The surface this nanobody covers on bacterial cytidine deaminase is mostly one face of a helix near the N terminus, where small alanines lie among long charged side chains. A neighbouring strand and a lysine from another helix complete the patch.

The target sequence is: MTRISDEEVKRLIAAATECREHAYAPYSRHTVGAAVLDGEGGIHAGCNIEFVTLQQTVHAERTAILKMVASGQRQLRAVAVVGPYSGIPCAECRQAIWEFACADPTVTVVSAPTDSEMELVELGEIYPRPYGPETKNIDPRDY

The starting nanobody, numbered sequentially along its chain rather than by an antibody scheme, is: QVQLQESGGGLVQAGGSLRLSCAASGNSYDGSFLGWYRQAPGKEREFVAAITRRGIIVYADSVKGRFTISRDNAKNTVYLQMNSLKPEDTAVYYCASIIGGYWGQGTQVTVSS

Predicted complex (target, then binder):
């Protein structure tokens, strides 16, 4: 599998940055953007969406994934997160990313915080023993 | 959805210039990150340049310094100024919505030696 290029990283960050401007975060005042690269080279962007019932809040990574899936794509190759702090996804978002990683731990996660240096890590480094569709003998690409 | 209409392609001698235009219409999300891909005969489609509504620009390494992308948000139009053209720039150039996955029909650029 081809590692994502510097140009693809830049496009992901640009898409995430642009979508971050649409974040709905009146309760926390923290805005986050995200973008995912699908298996066909498409990019899907999202931002966090808060609700007054805070438990319903959707993280930027999740909204980007939902857009990818709603477009008919089932394979995620990379995710970029842009925000004020480290963009290493939380545990719930790591699980959501793994759902569409198609059991590939080398999916690239790009953390692009405004307060520090960009960081690239592999999904398997931050979620090393995943539970996922493959545990149930499911390949998302078949659905 | 976004509709994309390209213009400005043509035949030019090496060292010359062309300016491509792409007018976008449709929803705001799909139009927020517009750019260009190109495809030469027998090759895979490759990224050229893109620009967000807020002005974040990405270039492919092969065109840096020679091509300039810009946009006019009032017209929802992006422009690709192509200078110092080379025969290897010969391709069909496609306007694209980077985050929407929509493509124009393409415009031929031919650079003669």
């Amino acid at each position: 599998m081809t590692r994502i290029s510097d140009e693809e990283v830049k496009r992901l960050i640009a898409a995430a940055t642009e979508c971050r401007e649409h974040a709905y975060a009146p309760y926390s005042r923290h805005t986050v953007g995200a973008a995912v690269l699908d298996g066909e080279g498409g990019i899907h962007a999202g931002c966090n969406i808060e609700f007054v019932t805070l438990q319903q809040t959707v993280h930027a990574e999740r909204t980007a994934i939902l857009k990818m899936v709603a477009s008919g794509q089932r394979q995620l190759r990379a995710v970029a997160v842009v925000g004020p702090y480290s963009g290493i996804p939380c545990a719930e978002c790591r699980q959501a990313i793994w759902e569409f990683a198609c059991a590939d731990p080398t999916v690239t996660v790009v953390s692009a915080p405004t307060d520090s240096e960009m960081e690239l890590v592999e999904l398997g480094e931050i979620y090393p023993r995943p539970y996922g569709p493959e545990t149930k003998n499911i390949d998302p690409r078949d659905y | 959805q976004v509709q994309l209409q390209e213009s400005g392609g043509g035949l030019v001698q090496a060292g010359g210039s062309l300016r491509l235009s792409c007018a976008a219409s449709g929803n705001s999300y799909d139009g927020s990150f517009l750019g260009w891909y190109r495809q030469a005969p027998g090759k895979e489609r490759e990224f050229v340049a893109a620009i967000t509504r807020r002005g974040i620009i990405v270039y492919a390494d092969s065109v840096k310094g020679r091509f300039t992308i810009s946009r006019d948000n009032a017209k929802n139009t992006v422009y690709l100024q192509m200078n110092s053209l080379k025969p290897e720039d010969t391709a069909v150039y496609y306007c694209a919505s980077i985050i929407g996955g929509y493509w124009g029909q393409g415009t031929q650029v031919t650079v003669s030696s």

At the outset, the binder's CDR2 lies against target residues K10, R11, A14, T17, E18 and E21, while framework residues Y37 and F47 meet the target's R11 and, in the case of F47, E7. CDR1 covers the target's R11, A14 and A15 and reaches over to A45 and K67, and CDR3 sits near the strand at I43. All structures and outcomes here are computed rather than measured, with changes in binding reflecting how a structure predictor rates each variant's interface. Each step modifies the best design so far, the incumbent, and is compared with it.

The first step is S32K in CDR1, where the serine only grazes the target's E18. Predicted binding is much weaker, and the starting design stays. A lysine might seem a natural partner for that glutamate, but no reliable bound arrangement emerges, so there are no new contacts to explain the loss.

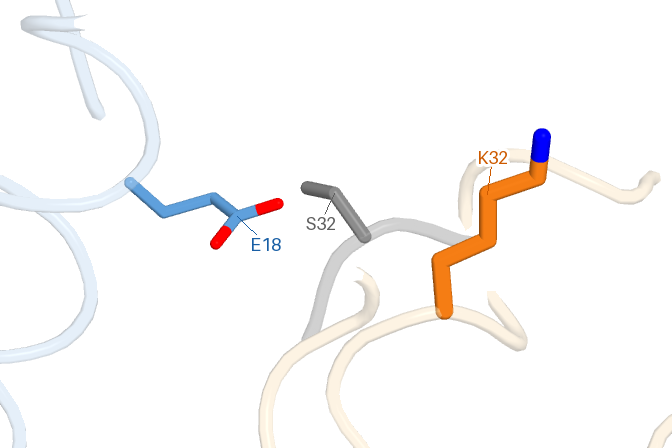
S32K beside target E18, with the old side chain in gray, the new one in orange and target residues in blue. Throughout, dashed lines are the polar contacts of just the one model drawn; the discussion ignores those that don't recur across predictions.

Next comes R54S in CDR2. The arginine lies against the target's E18 and E21, and engages E18 through both a salt bridge and a backbone hydrogen bond. The replacement is predicted to stabilize the complex and becomes the incumbent. Serine keeps the backbone bond and trades the salt bridge for a side-chain hydrogen bond, while the binder's S32 settles against E18. The salt bridge is evidently dispensable, and the gain may come from a closer fit around the glutamate.

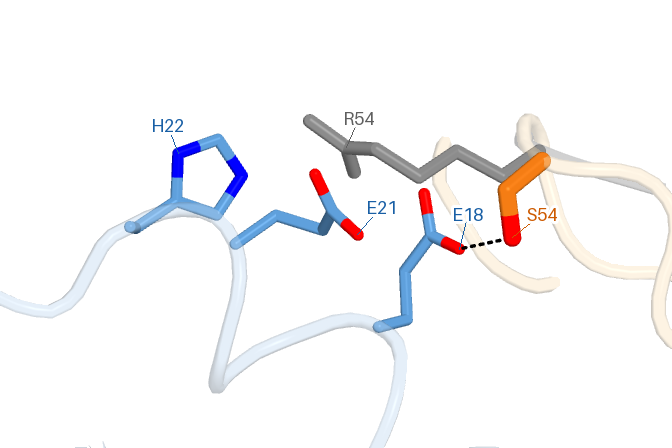
R54S with target residues E18, E21 and H22.

The third step combines S32L with I99L in CDR3. The serine now rests on the target's E18, and the isoleucine only brushes A15, I43 and A45. Predicted binding is stronger, and both leucines are carried forward. L32 contacts E18 and H22, while L99 sits firmly on I43 and A45. Each adds plausible nonpolar contact, but since they arrive together, neither can be given the credit alone.

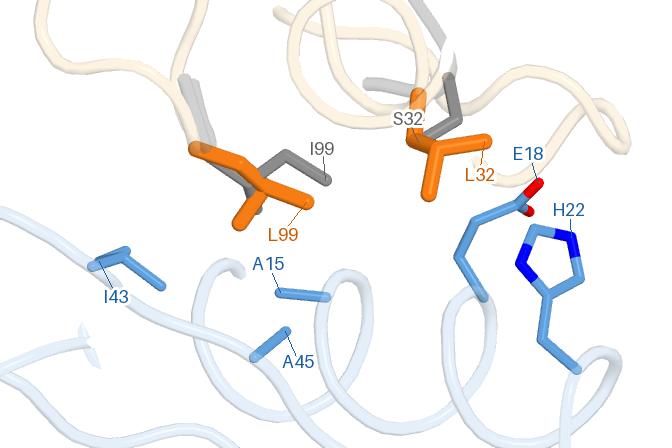
S32L and I99L with target residues A15, E18, H22, I43 and A45.

R53V replaces a CDR2 arginine that makes only glancing contact with the target's E18. This is predicted to destabilize the complex severely, so the arginine stays. Valine touches E18 just as lightly, but the binder's L32 loses its contact with H22. The local contacts hardly account for so large a drop; the arginine may support the loop arrangement or offer favorable charge near the acidic end of the helix.

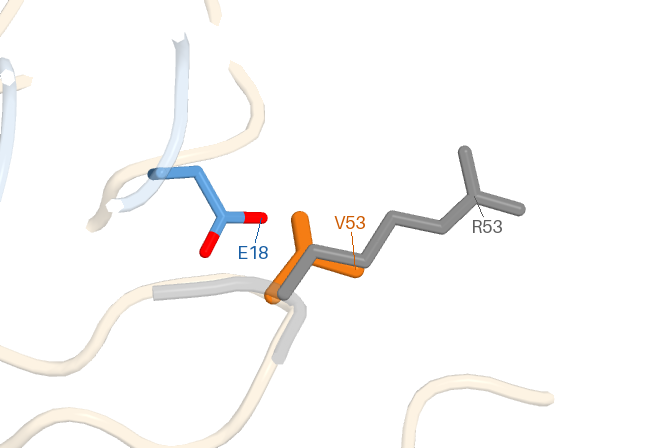
R53V next to target E18.

With I56L, the residue in question is a CDR2 isoleucine resting on the target's A14 and T17. Predicted binding is essentially unchanged, and the incumbent keeps its isoleucine. Leucine covers the same residues, which suggests that this spot accepts a medium-sized aliphatic side chain with either branching pattern.

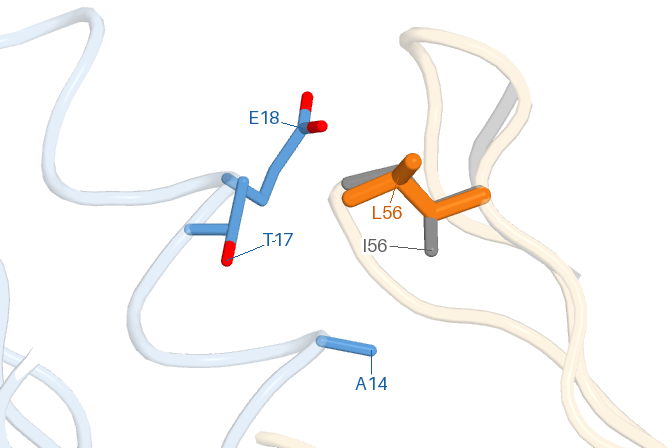
I56L with target residues A14, T17 and E18.

L99V shortens the CDR3 side chain that lies on the target's I43 and A45. The complex is predicted to be less stable, and leucine is retained. Valine only skims A15, I43 and A45, much as the original isoleucine did. Both branch right beside the backbone, whereas leucine branches one carbon farther out, which probably lets it bring its methyl groups onto the strand.

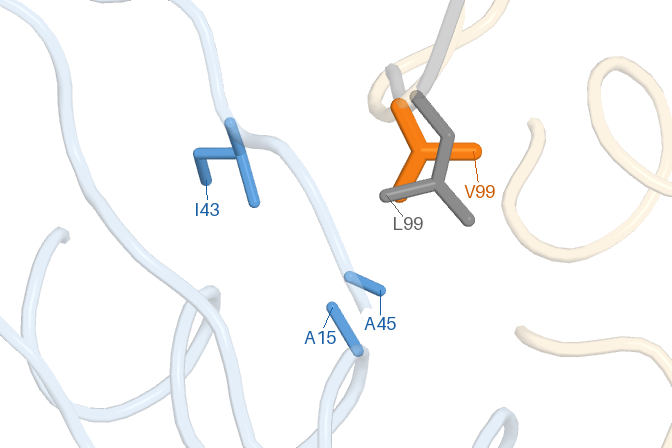
L99V with target residues A15, I43 and A45.

In CDR1, F33L exchanges the ring that covers the target's R11, A14 and A15. Predicted binding is weaker, so the phenylalanine stays. Leucine makes only faint contact with R11 and A15 and none with A14. Alanines leave a shallow, nonpolar stretch on a helix, and a broad ring seems to fill it better than a smaller aliphatic group.

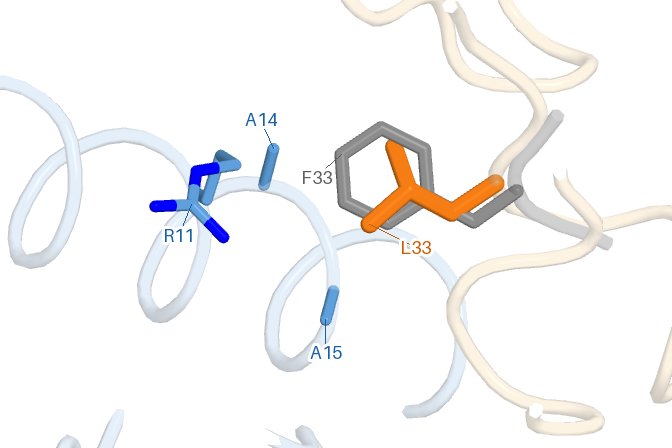
F33L with target residues R11, A14 and A15.

S54M puts a long, nonpolar side chain in place of the serine that hydrogen-bonds to the target's E18 through both side chain and backbone. It makes no appreciable difference to predicted binding and is not adopted. Methionine keeps the backbone bond and lies along T17, E18 and E21. That extra contact may offset the lost side-chain bond, or the backbone may simply matter most here.

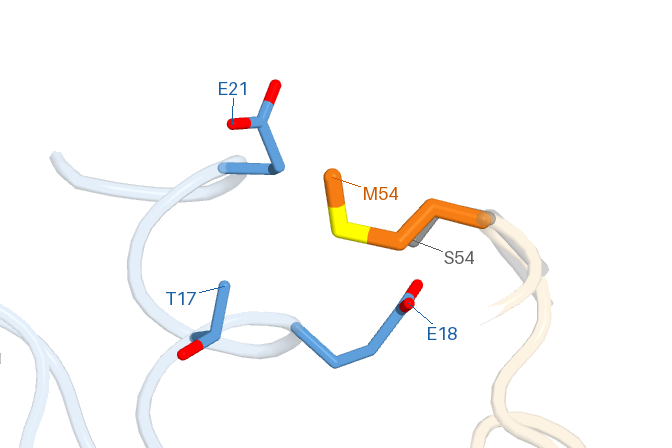
S54M with target residues T17, E18 and E21.

F33L now returns together with L99D, replacing both the ring over the target's R11, A14 and A15 and the leucine on I43 and A45. The pair is predicted to destabilize the complex sharply, and the incumbent stands. L33 holds only A15, while D99 drifts into light contact with D38, G42, I43 and H44. The binder's I98 gains a backbone-to-backbone hydrogen bond with I43, but its Y29 lets go of A45 and K67, and its L32 leaves H22. Since F33L alone costs less, the aspartate probably adds to the damage, as one would expect of a charge placed on a nonpolar patch.

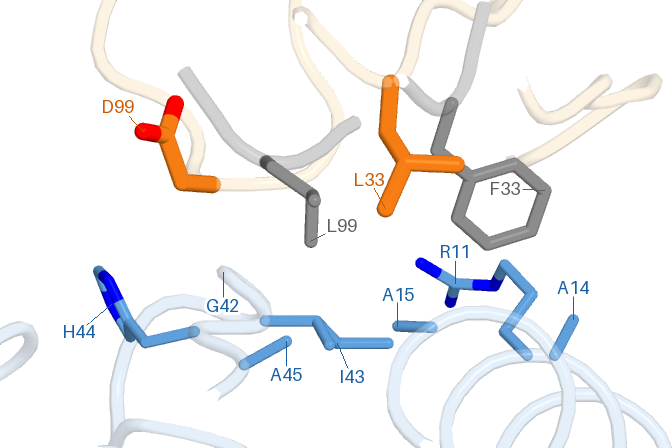
F33L and L99D with target residues including R11, A14, A15, I43, H44 and A45.

F33H offers a different ring in place of the phenylalanine on the target's R11, A14 and A15. Predicted binding is far weaker, and the replacement is dropped. The variant has no trustworthy docked structure to inspect. Taken with the leucine result, though, it suggests that the site needs both breadth and hydrophobicity, and histidine is smaller and more polar than phenylalanine.

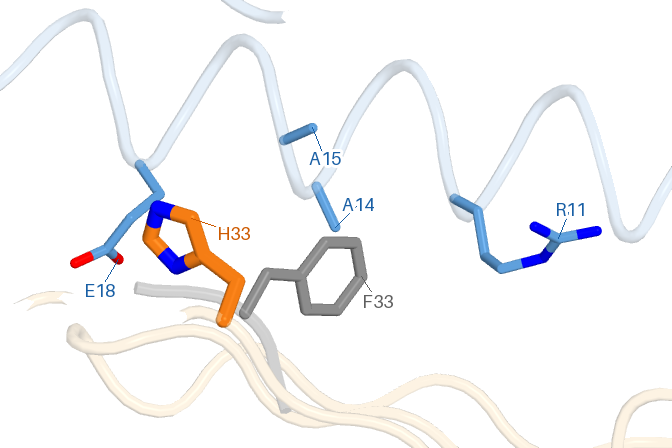
F33H laid onto the earlier design's pose, with target residues R11, A14, A15 and E18.

G31L adds a side chain at a CDR1 glycine that has no consistent contact with the target. The replacement is predicted to stabilize the complex and joins the incumbent. Leucine makes no consistent contact either, so the interface offers no direct explanation. One possibility is that removing a flexible glycine steadies the loop carrying Y29, L32 and F33.

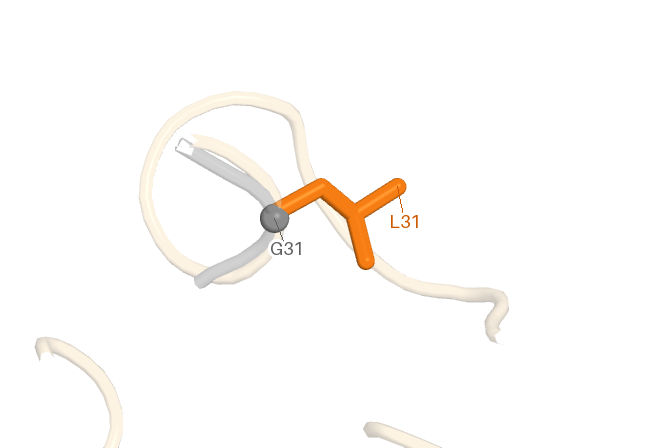
G31L, with no target residue close enough to be drawn.

Y29F removes the hydroxyl from a CDR1 tyrosine that hydrogen-bonds to the backbone of the target's A45 and leans on K67. Predicted binding weakens, and tyrosine is kept. Phenylalanine still lies against K67, but the hydrogen bond is gone. With so small a chemical difference, that bond is the likely source of tyrosine's advantage.

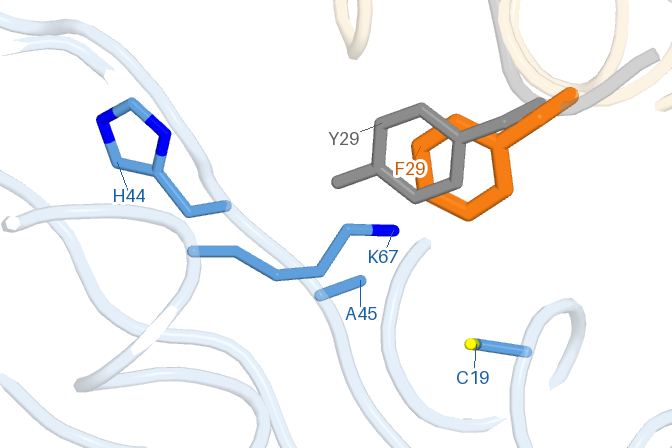
Y29F with target residues C19, H44, A45 and K67.

S54R restores the starting arginine in place of the serine that hydrogen-bonds to the target's E18. Predicted binding stays about level, and serine remains in the incumbent. Arginine keeps the backbone bond and again lies on E18 and E21, this time without the salt bridge. Serine's earlier advantage does not reappear now that the three leucines are present, so the preference here seems to depend on the rest of the binder.

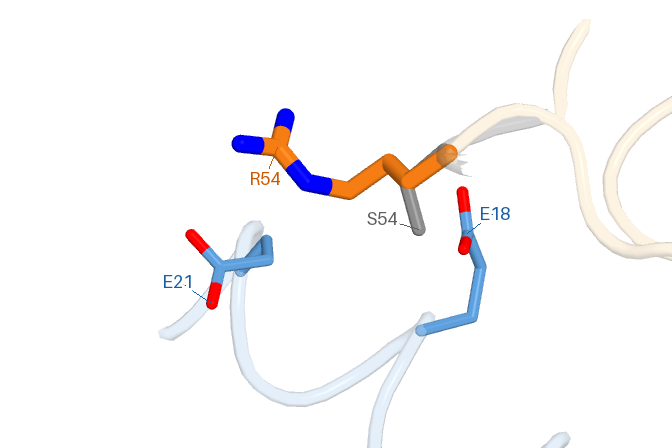
S54R with target residues E18 and E21.

L99H brings a polar ring to the position where leucine covers the target's I43 and A45. The predicted complex is greatly destabilized, and leucine stays. Histidine rests on A15 and gives up the strand contacts. Like valine and aspartate, it fails to sit firmly on I43 and A45, which supports the idea that this patch selects for both shape and nonpolar character.

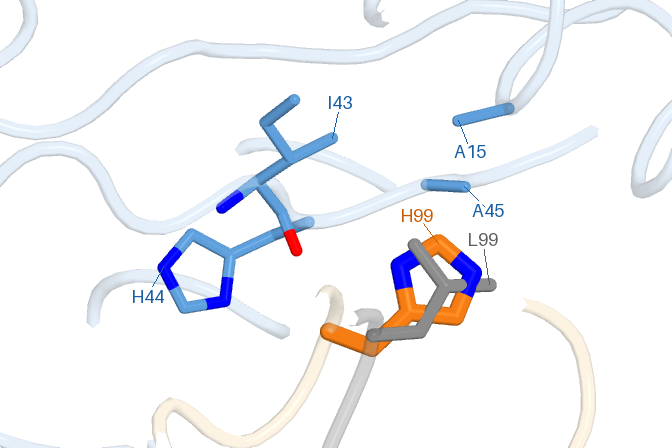
L99H with target residues A15, I43, H44 and A45.

V58W enlarges a CDR2 valine that nestles against the target's K10 and R11. Predicted binding is drastically weaker, leaving the incumbent as it is. No dependable binding geometry is found for the variant. The valine probably fits closely against the aliphatic stems of those basic residues, with too little room for an indole.

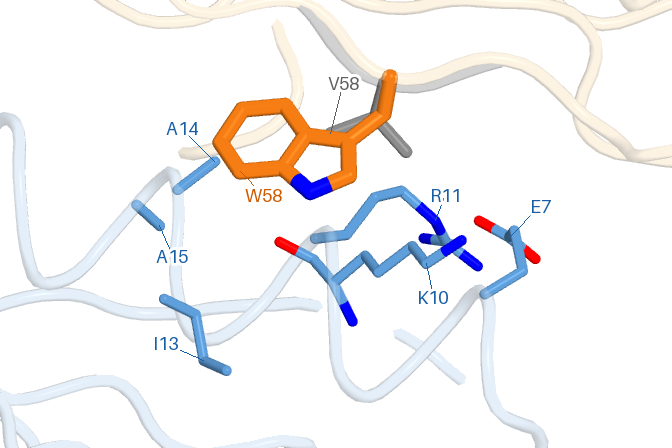
V58W laid onto the earlier design's pose, with target residues including E7, K10, R11 and A14.

V58R replaces the same valine, on the target's K10 and R11, with a flexible, charged side chain. This too is predicted to destabilize the complex heavily and is set aside. Again the binder cannot be placed with confidence. Arginine would bring positive charge up to a basic patch, but the tryptophan result suggests that bulk alone may be enough to spoil the fit.

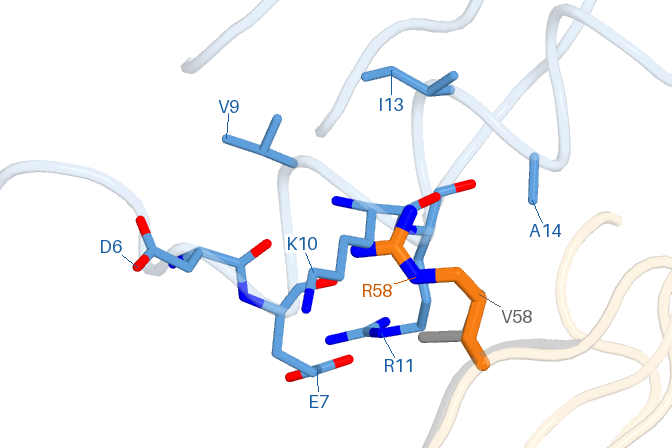
V58R laid onto the earlier design's pose, with target residues including D6, E7, K10 and R11.

S54T and I57P are made together in CDR2, where the serine hydrogen-bonds to the target's E18 and the isoleucine has no lasting target contact. Predicted binding is weaker, and neither is carried forward. Threonine preserves the serine's hydrogen bonds and also presses on E18. Proline stays clear of the target, but the binder's neighbouring I56 loses A14. Given the tolerance of position 54, backbone distortion by proline is the likelier cause, although the replacements are not tested separately.

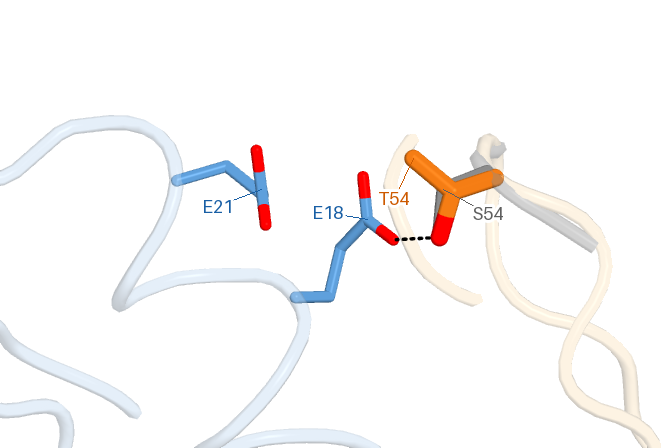
S54T with target residues E18 and E21.

Y59P replaces a CDR2 tyrosine that just brushes the target's E7. The predicted stability of the complex is about the same, so the incumbent is kept. Proline has no persistent target contact, which suggests that the tyrosine's touch on E7 contributes little.

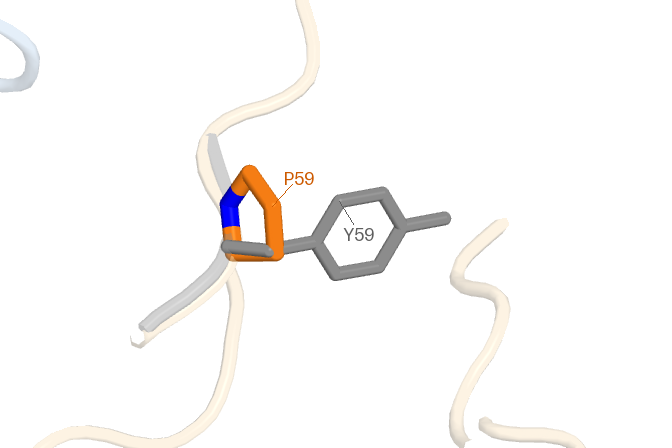
Y59P, with no target residue near enough to be shown.

The best design overall carries G31L, S32L, R54S and I99L, and its predicted binding is much stronger than that of the starting nanobody. Its interface is modelled with confidence. L32 rests on the target's E18, though its contact with H22 does not persist, and I98 joins L99 on the target's I43.

Its sequence is: QVQLQESGGGLVQAGGSLRLSCAASGNSYDLLFLGWYRQAPGKEREFVAAITRSGIIVYADSVKGRFTISRDNAKNTVYLQMNSLKPEDTAVYYCASILGGYWGQGTQVTVSS

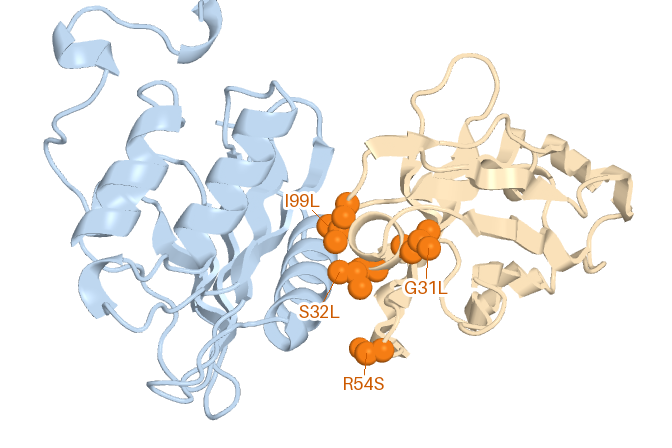
The whole final complex, with the target in pale blue, the binder in pale orange and the side chains that differ from the start as orange spheres.

Against this target, the predictions favor closely fitted nonpolar contacts bordered by hydrogen bonds. Binder position 33 wants a broad hydrophobic ring over R11, A14 and A15, and position 58 a compact side chain such as valine against K10 and R11. Position 56 takes isoleucine or leucine on A14 and T17. At the target's strand, the preference is for leucine at 99 on I43 and A45, and for tyrosine at 29, whose hydroxyl reaches the A45 backbone.

Around the target's E18, position 54 accepts varied side chains, all of which keep the backbone hydrogen bond. Leucine is accommodated at 32, while arginine at 53 and leucine at 31 are favored for reasons their contacts do not reveal. The binder's Y37, F47 and T52 also carry the modelled interface but are never varied, nor is its K64, which sits near the like charge of the target's K10. The predictions argue against lysine at 32, valine at 53, bulky residues at 58, smaller or polar ones at 33, shorter or polar ones at 99, loss of the hydroxyl at 29 and, more tentatively, proline at 57.